Reviewing a minibinder against methylmalonyl-CoA epimerase

A lone tyrosine was the only aromatic residue at this site on methylmalonyl-CoA epimerase from Pseudomonadota. It sat in an alanine-rich helical stretch, beside largely polar loops.

Target sequence: MPTRPPTPALPASPPPSPTHMSSSSHSTPRVVSEVALDNSFQGDTIQTCVVTRDMQRTLAGMVKLGIGPWRIYEFGPETCSDMTYRGQPGRYRMKLALAFSGTMMWEVIEPITGPNIYEDFLREHGEGIHHVAQGCNGLPYAERVATYLARGLELIQSGTWQGRVPYAYFGTEGLITTTIEIFDIPADFALPEPLAWYPARP

Starting binder, 80 residues: MTEAEKREQVRRVAEGFRRQYENYLDNLGDRDSANVLAFYKKVLRAAIKQFGFDDLADELDRAYAEGTPEAMERLFRAID

All structures and changes in binding described here were computational judgments drawn from modelled interfaces, and none was measured.

The first candidate combined Gln9Gly in binder helix 1 with Gln50Thr in helix 2, and was predicted to bind better than the start. The starting binder could not be placed reliably, whereas Gly9 now grazed target Ala150 and Thr50 grazed target Glu143. Such light contacts did not explain the gain. This became the working design.

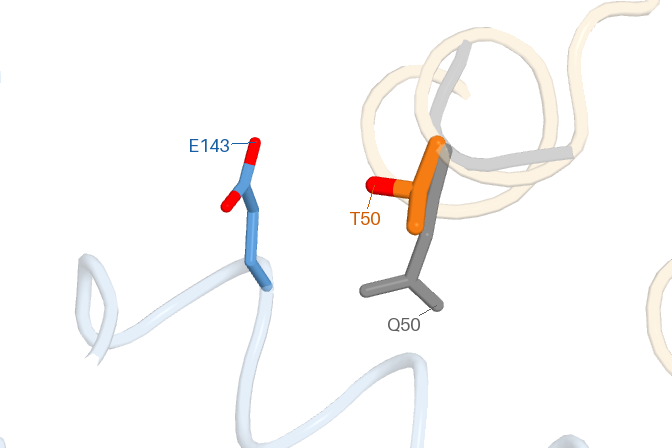
Gln50Thr near target Glu143, with the old binder laid onto the new pose, the old side chain gray, the new one orange and the target blue. Each close-up shows one of several predicted models, with close polar atoms joined by dashes; the text goes by what most predictions agree on, which may be fewer bonds.

With Arg12Asn in helix 1 and Asp32Gln in helix 2, predicted affinity increased greatly. Asn12 kept arginine's hydrogen bond to the target's Ala150 backbone and its contact with Gly152, and also nestled against Ala150. Position 32 traded a salt bridge with target Arg91 for packing and a backbone hydrogen bond at target Asp82. The binder shifted, and its Tyr40 lost packing against target Leu155. Both substitutions were kept, their individual shares unresolved.

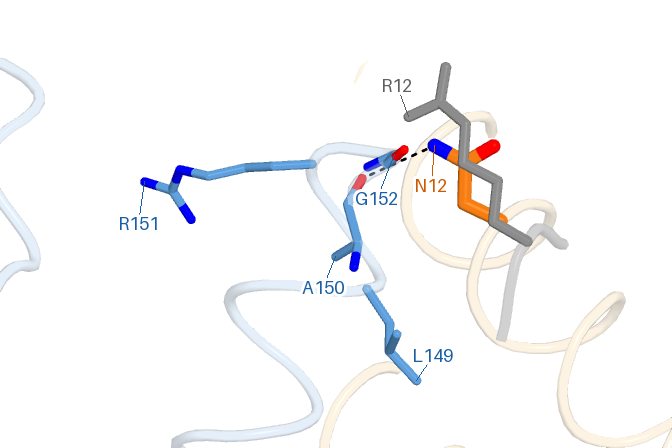
Arg12Asn beside target Leu149, Ala150, Arg151 and Gly152.

A candidate carrying Asn12Met and, in helix 2, Asn35Ser was predicted to bind far more weakly and was dropped. Methionine, lacking a side-chain donor, lost the bond to target Ala150 and touched only Gly152. Ser35 still hydrogen-bonded to target Asp82 but no longer packed there. The pose moved, costing binder Gln32 and Val36 their packing against Asp82, and binder Phe39 its contact with target Ala142. Either substitution could have been responsible.

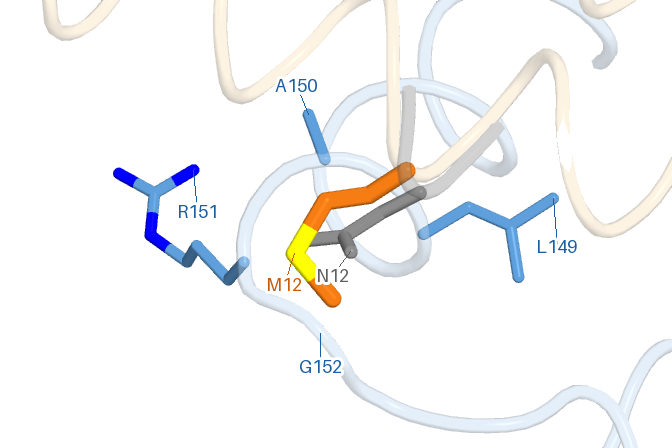
Asn12Met beside target Leu149, Ala150, Arg151 and Gly152.

Pairing Asn23Tyr in helix 1 with Ala47Ser in helix 2 lowered predicted affinity sharply and left no dependable pose. Asn23 had hydrogen-bonded to the backbone of target Gly87, while Ala47 had only brushed target Ala146. A bulky ring may have fitted poorly against the loop, though the serine could not be excluded. Neither was retained.

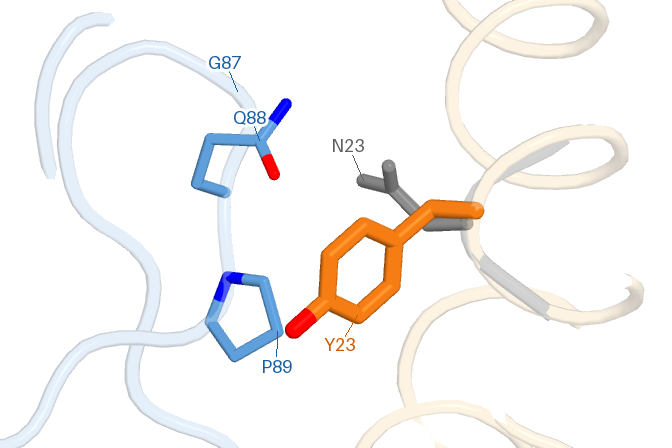
Asn23Tyr laid onto the earlier pose, near target Gly87, Gln88 and Pro89.

Asn27Asp, in a binder loop, was predicted to bind more tightly and joined the working design. Neither residue made lasting contact with the target, so an effect of the new charge or of loop shape could only be conjectured.

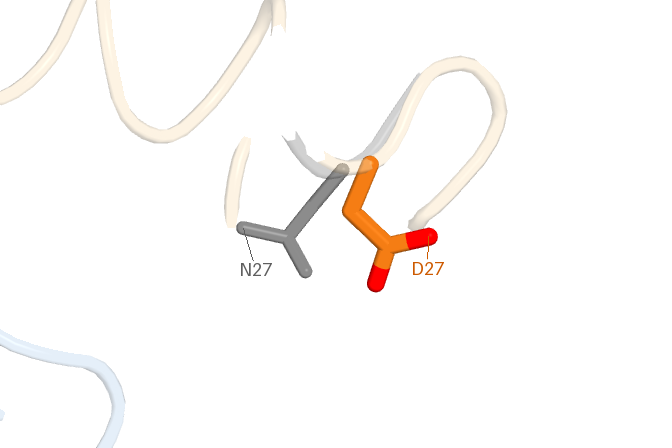
Asn27Asp, with no target residue close enough to draw.

Val36Ile and Tyr40Phe, both in helix 2, left predicted affinity about the same. The longer Ile36 added target Pro89 to valine's contacts with Asp82 and Thr84, while either ring at position 40 merely skimmed target Leu149 and Leu155. Binder Gln32 moved from Asp82 to target Pro89 and Gly90, so gains may have offset losses. The working design stood.

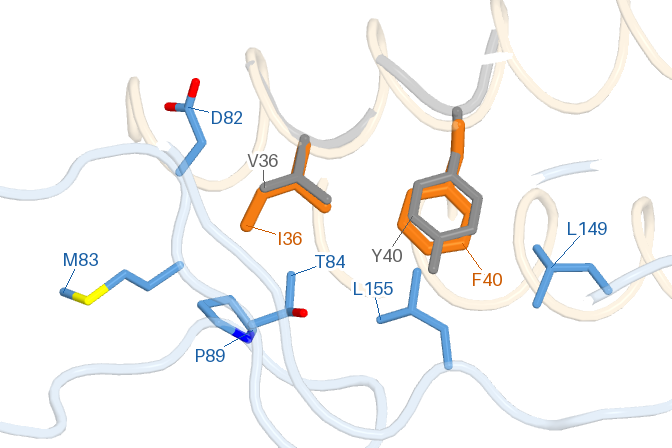
Val36Ile and Tyr40Phe among target Asp82, Thr84, Pro89, Leu149 and Leu155.

The next candidate combined Gly16Ala in helix 1, Leu28Pro in the loop and Ile48Leu in helix 2, and its predicted affinity was higher. Ala16 just reached target Leu149, where glycine had made no steady contact, and the other positions stayed off the interface. Alanine suits helices and proline stiffens loops, so a steadier binder fold was plausible. All three were carried forward.

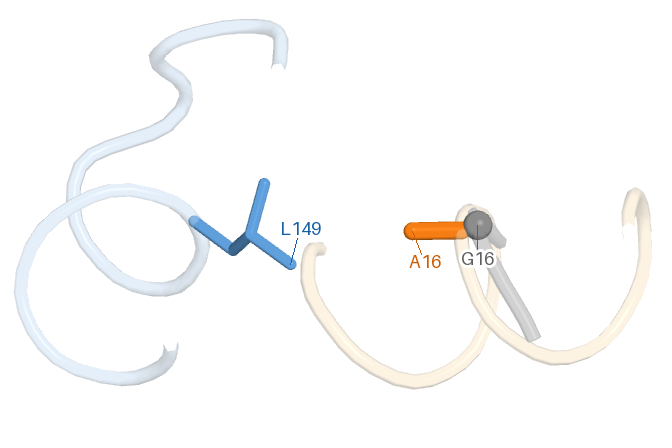
Gly16Ala beside target Leu149.

Arg19Asn in helix 1 made little difference to predicted binding and was not adopted. Arginine had hydrogen-bonded to the target's Arg86 backbone and rested against Gly87, whereas asparagine bonded to the Gly87 backbone. One backbone bond apparently stood in for another.

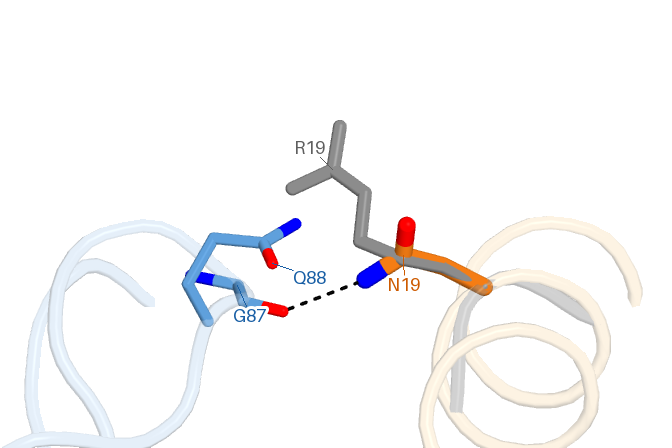
Arg19Asn near target Gly87 and Gln88, with the old binder laid onto the new pose.

After Val43Leu in helix 2, predicted affinity decreased steeply. Valine had fitted against target Ala142, Val145 and Ala146. Leucine lost Ala146, and binder Phe39, a turn away, lost Ala142 and Val145. The longer side chain probably propped the helices apart, and new contacts by binder Gln32 and Tyr40 did not compensate. Valine stayed.

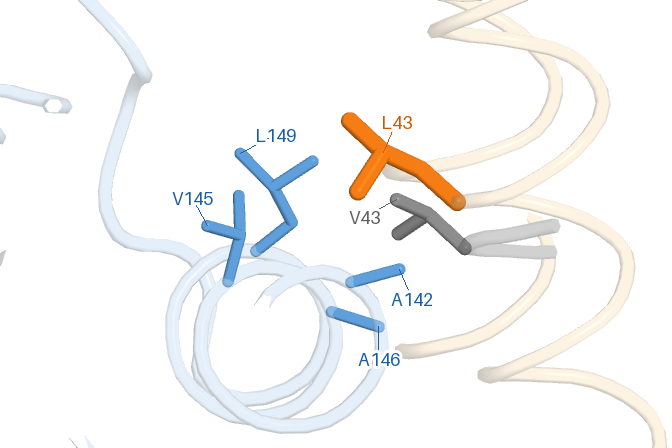
Val43Leu facing target Ala142, Val145, Ala146 and Leu149.

The reversion Gln32Asp was predicted to bind about as well as the working design, which kept glutamine. Both residues lay against target Asp82, and aspartate added a backbone hydrogen bond there, perhaps offset by repulsion between the two acids. This hinted that Asn12 had driven the earlier paired gain, although the binder had since changed.

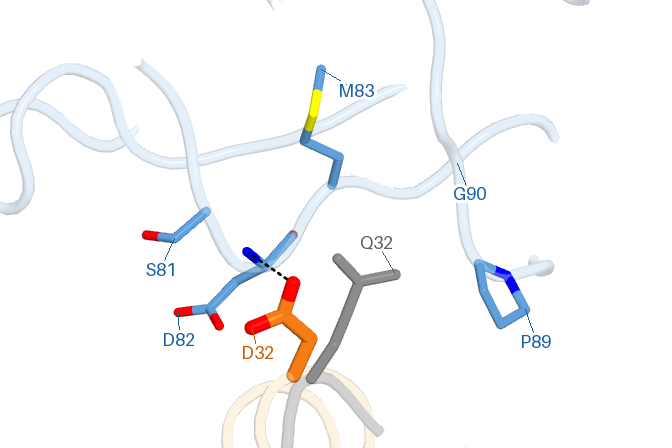
Gln32Asp near target Ser81, Asp82, Met83, Pro89 and Gly90.

With Gly9Arg in helix 1, predicted affinity was essentially unchanged. Arginine made fuller contact with target Ala150 and formed a salt bridge with target Glu34. The cost of ordering and desolvating a long, charged side chain may have cancelled the benefit. Glycine remained.

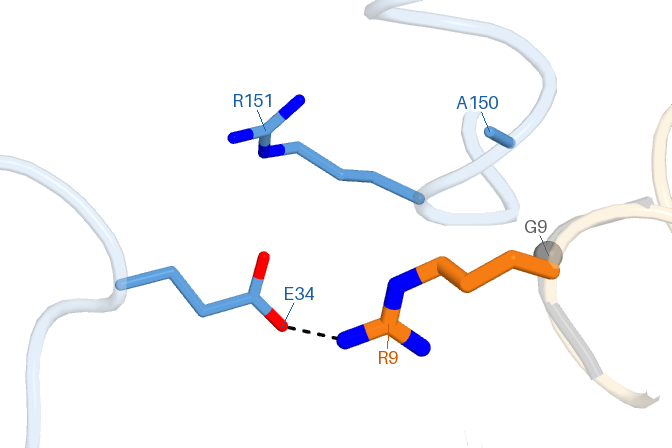
Gly9Arg near target Glu34, Ala150 and Arg151.

Asn23Ser together with Phe39Leu in helix 2 was predicted to bind much worse. Serine lost the hydrogen bond to target Gly87 and only skirted that loop. Phenylalanine had spanned target Tyr141, Ala142 and Val145, but leucine reached Tyr141 alone. Both smaller side chains seemed to fall short of their partners, and the pair was discarded.

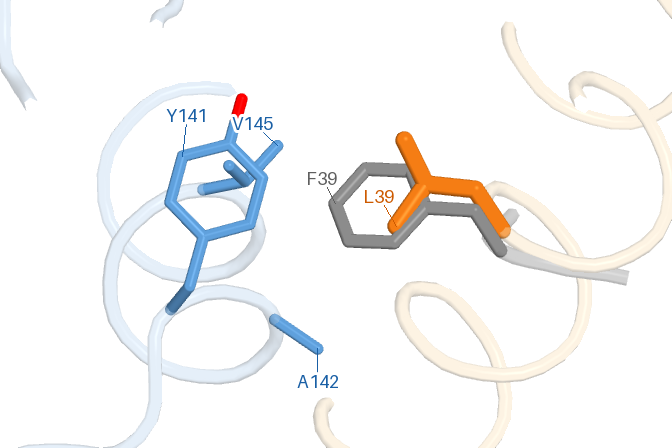
Phe39Leu facing target Tyr141, Ala142 and Val145.

For Gln32Met, Asn35Met and Phe39Trp, all in helix 2, predicted affinity was far lower, and the binder's placement became uncertain. The methionines replaced two amides that had met target Asp82, including the hydrogen-bonding Asn35, and tryptophan may have been too large for phenylalanine's place. The causes could not be separated, and none of the three was kept.

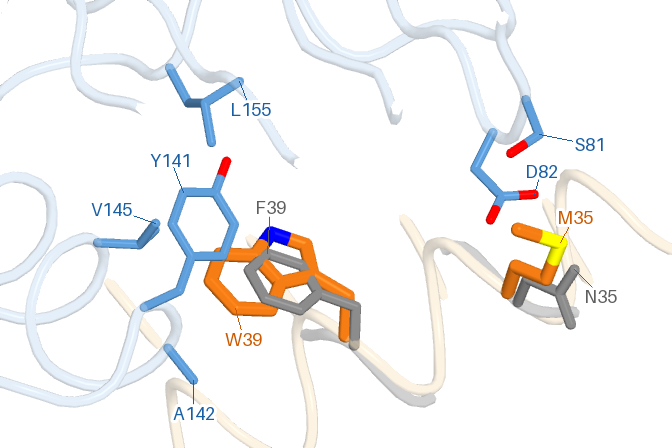
Phe39Trp and Asn35Met laid onto the earlier pose, near target Asp82, Tyr141, Ala142 and Val145.

A candidate with Phe39Tyr and Ala47Trp was predicted to bind much more weakly and was set aside. No trustworthy pose showed why. Tyrosine could have put a hydroxyl into the nonpolar contact around target Val145, or tryptophan could have crowded target Ala146.

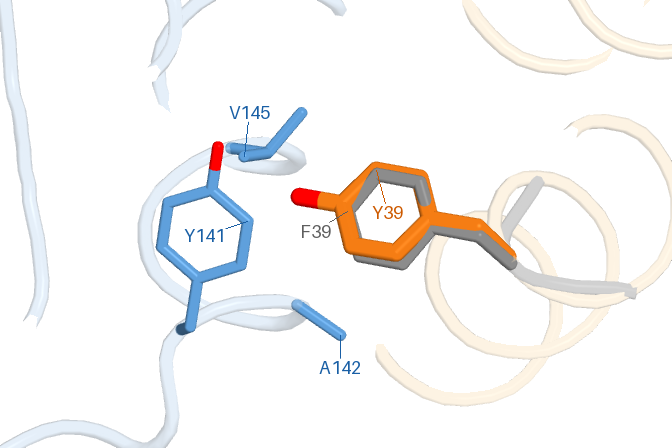
Phe39Tyr laid onto the earlier pose, facing target Tyr141, Ala142 and Val145.

Combining Arg19Glu and Gln20Ala in helix 1 with Gln32Asp decreased predicted affinity. Glu19 still touched target Gly87 but exchanged the Arg86 backbone bond for one to Gln88, and Ala20 lost glutamine's bond to the Gly87 backbone. Asp32 met target Asp82 as it had when tried alone without effect, which pointed toward the helix 1 substitutions. The working design was unchanged.

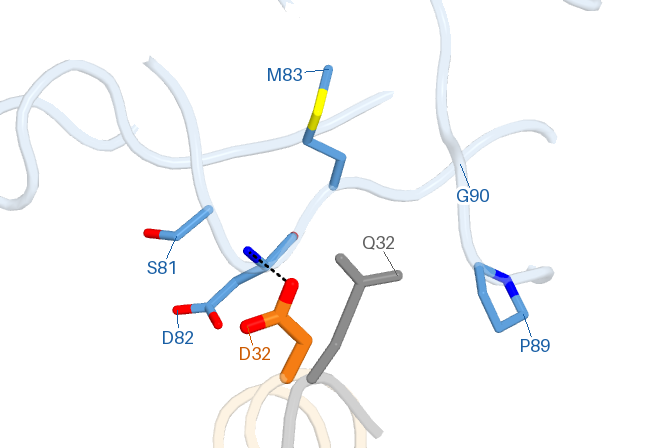
Gln32Asp beside target Ser81, Asp82, Met83, Pro89 and Gly90.

The best design overall carried Gln9Gly, Arg12Asn, Gly16Ala, Asn27Asp, Leu28Pro, Asp32Gln, Ile48Leu and Gln50Thr. Its interface was modelled with confidence, and it was predicted to bind far better than the start.

Final sequence: MTEAEKREGVRNVAEAFRRQYENYLDDPGDRQSANVLAFYKKVLRAALKTFGFDDLADELDRAYAEGTPEAMERLFRAID

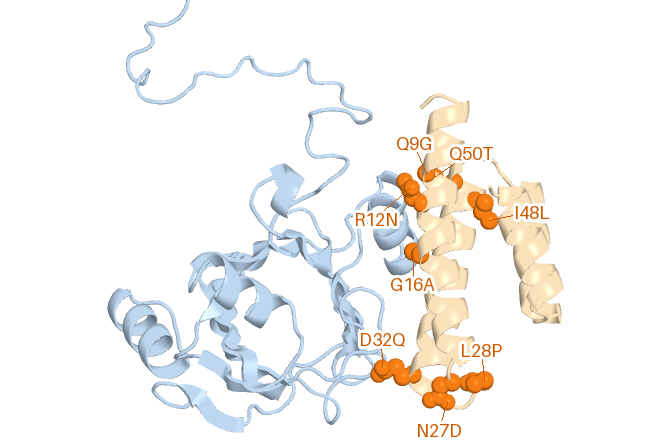
The final complex, with the target pale blue, the binder pale orange and side chains that differ from the start as orange spheres.

The predictions favored a closely sized nonpolar face against the target helix: binder Phe39 across Tyr141, Ala142 and Val145, with compact Val43 beside it, supported by binder Val13, Ala46 and Phe51. Around that face they favored hydrogen-bond donors: binder Asn12 for the target's Ala150 backbone, Arg19, Gln20 and Asn23 for its backbone at Arg86 and Gly87, and Asn35 for its Asp82. Binder positions 9, 19, 32, 36 and 40 tolerated some alternatives, though added contacts there brought no predicted gain.

The clearest thing to avoid was extra length at binder position 43. Replacing Phe39, enlarging Ala47 or removing the amides at positions 12, 20, 23 and 35 also accompanied weaker predicted binding, but each of those warnings came only from combined substitutions.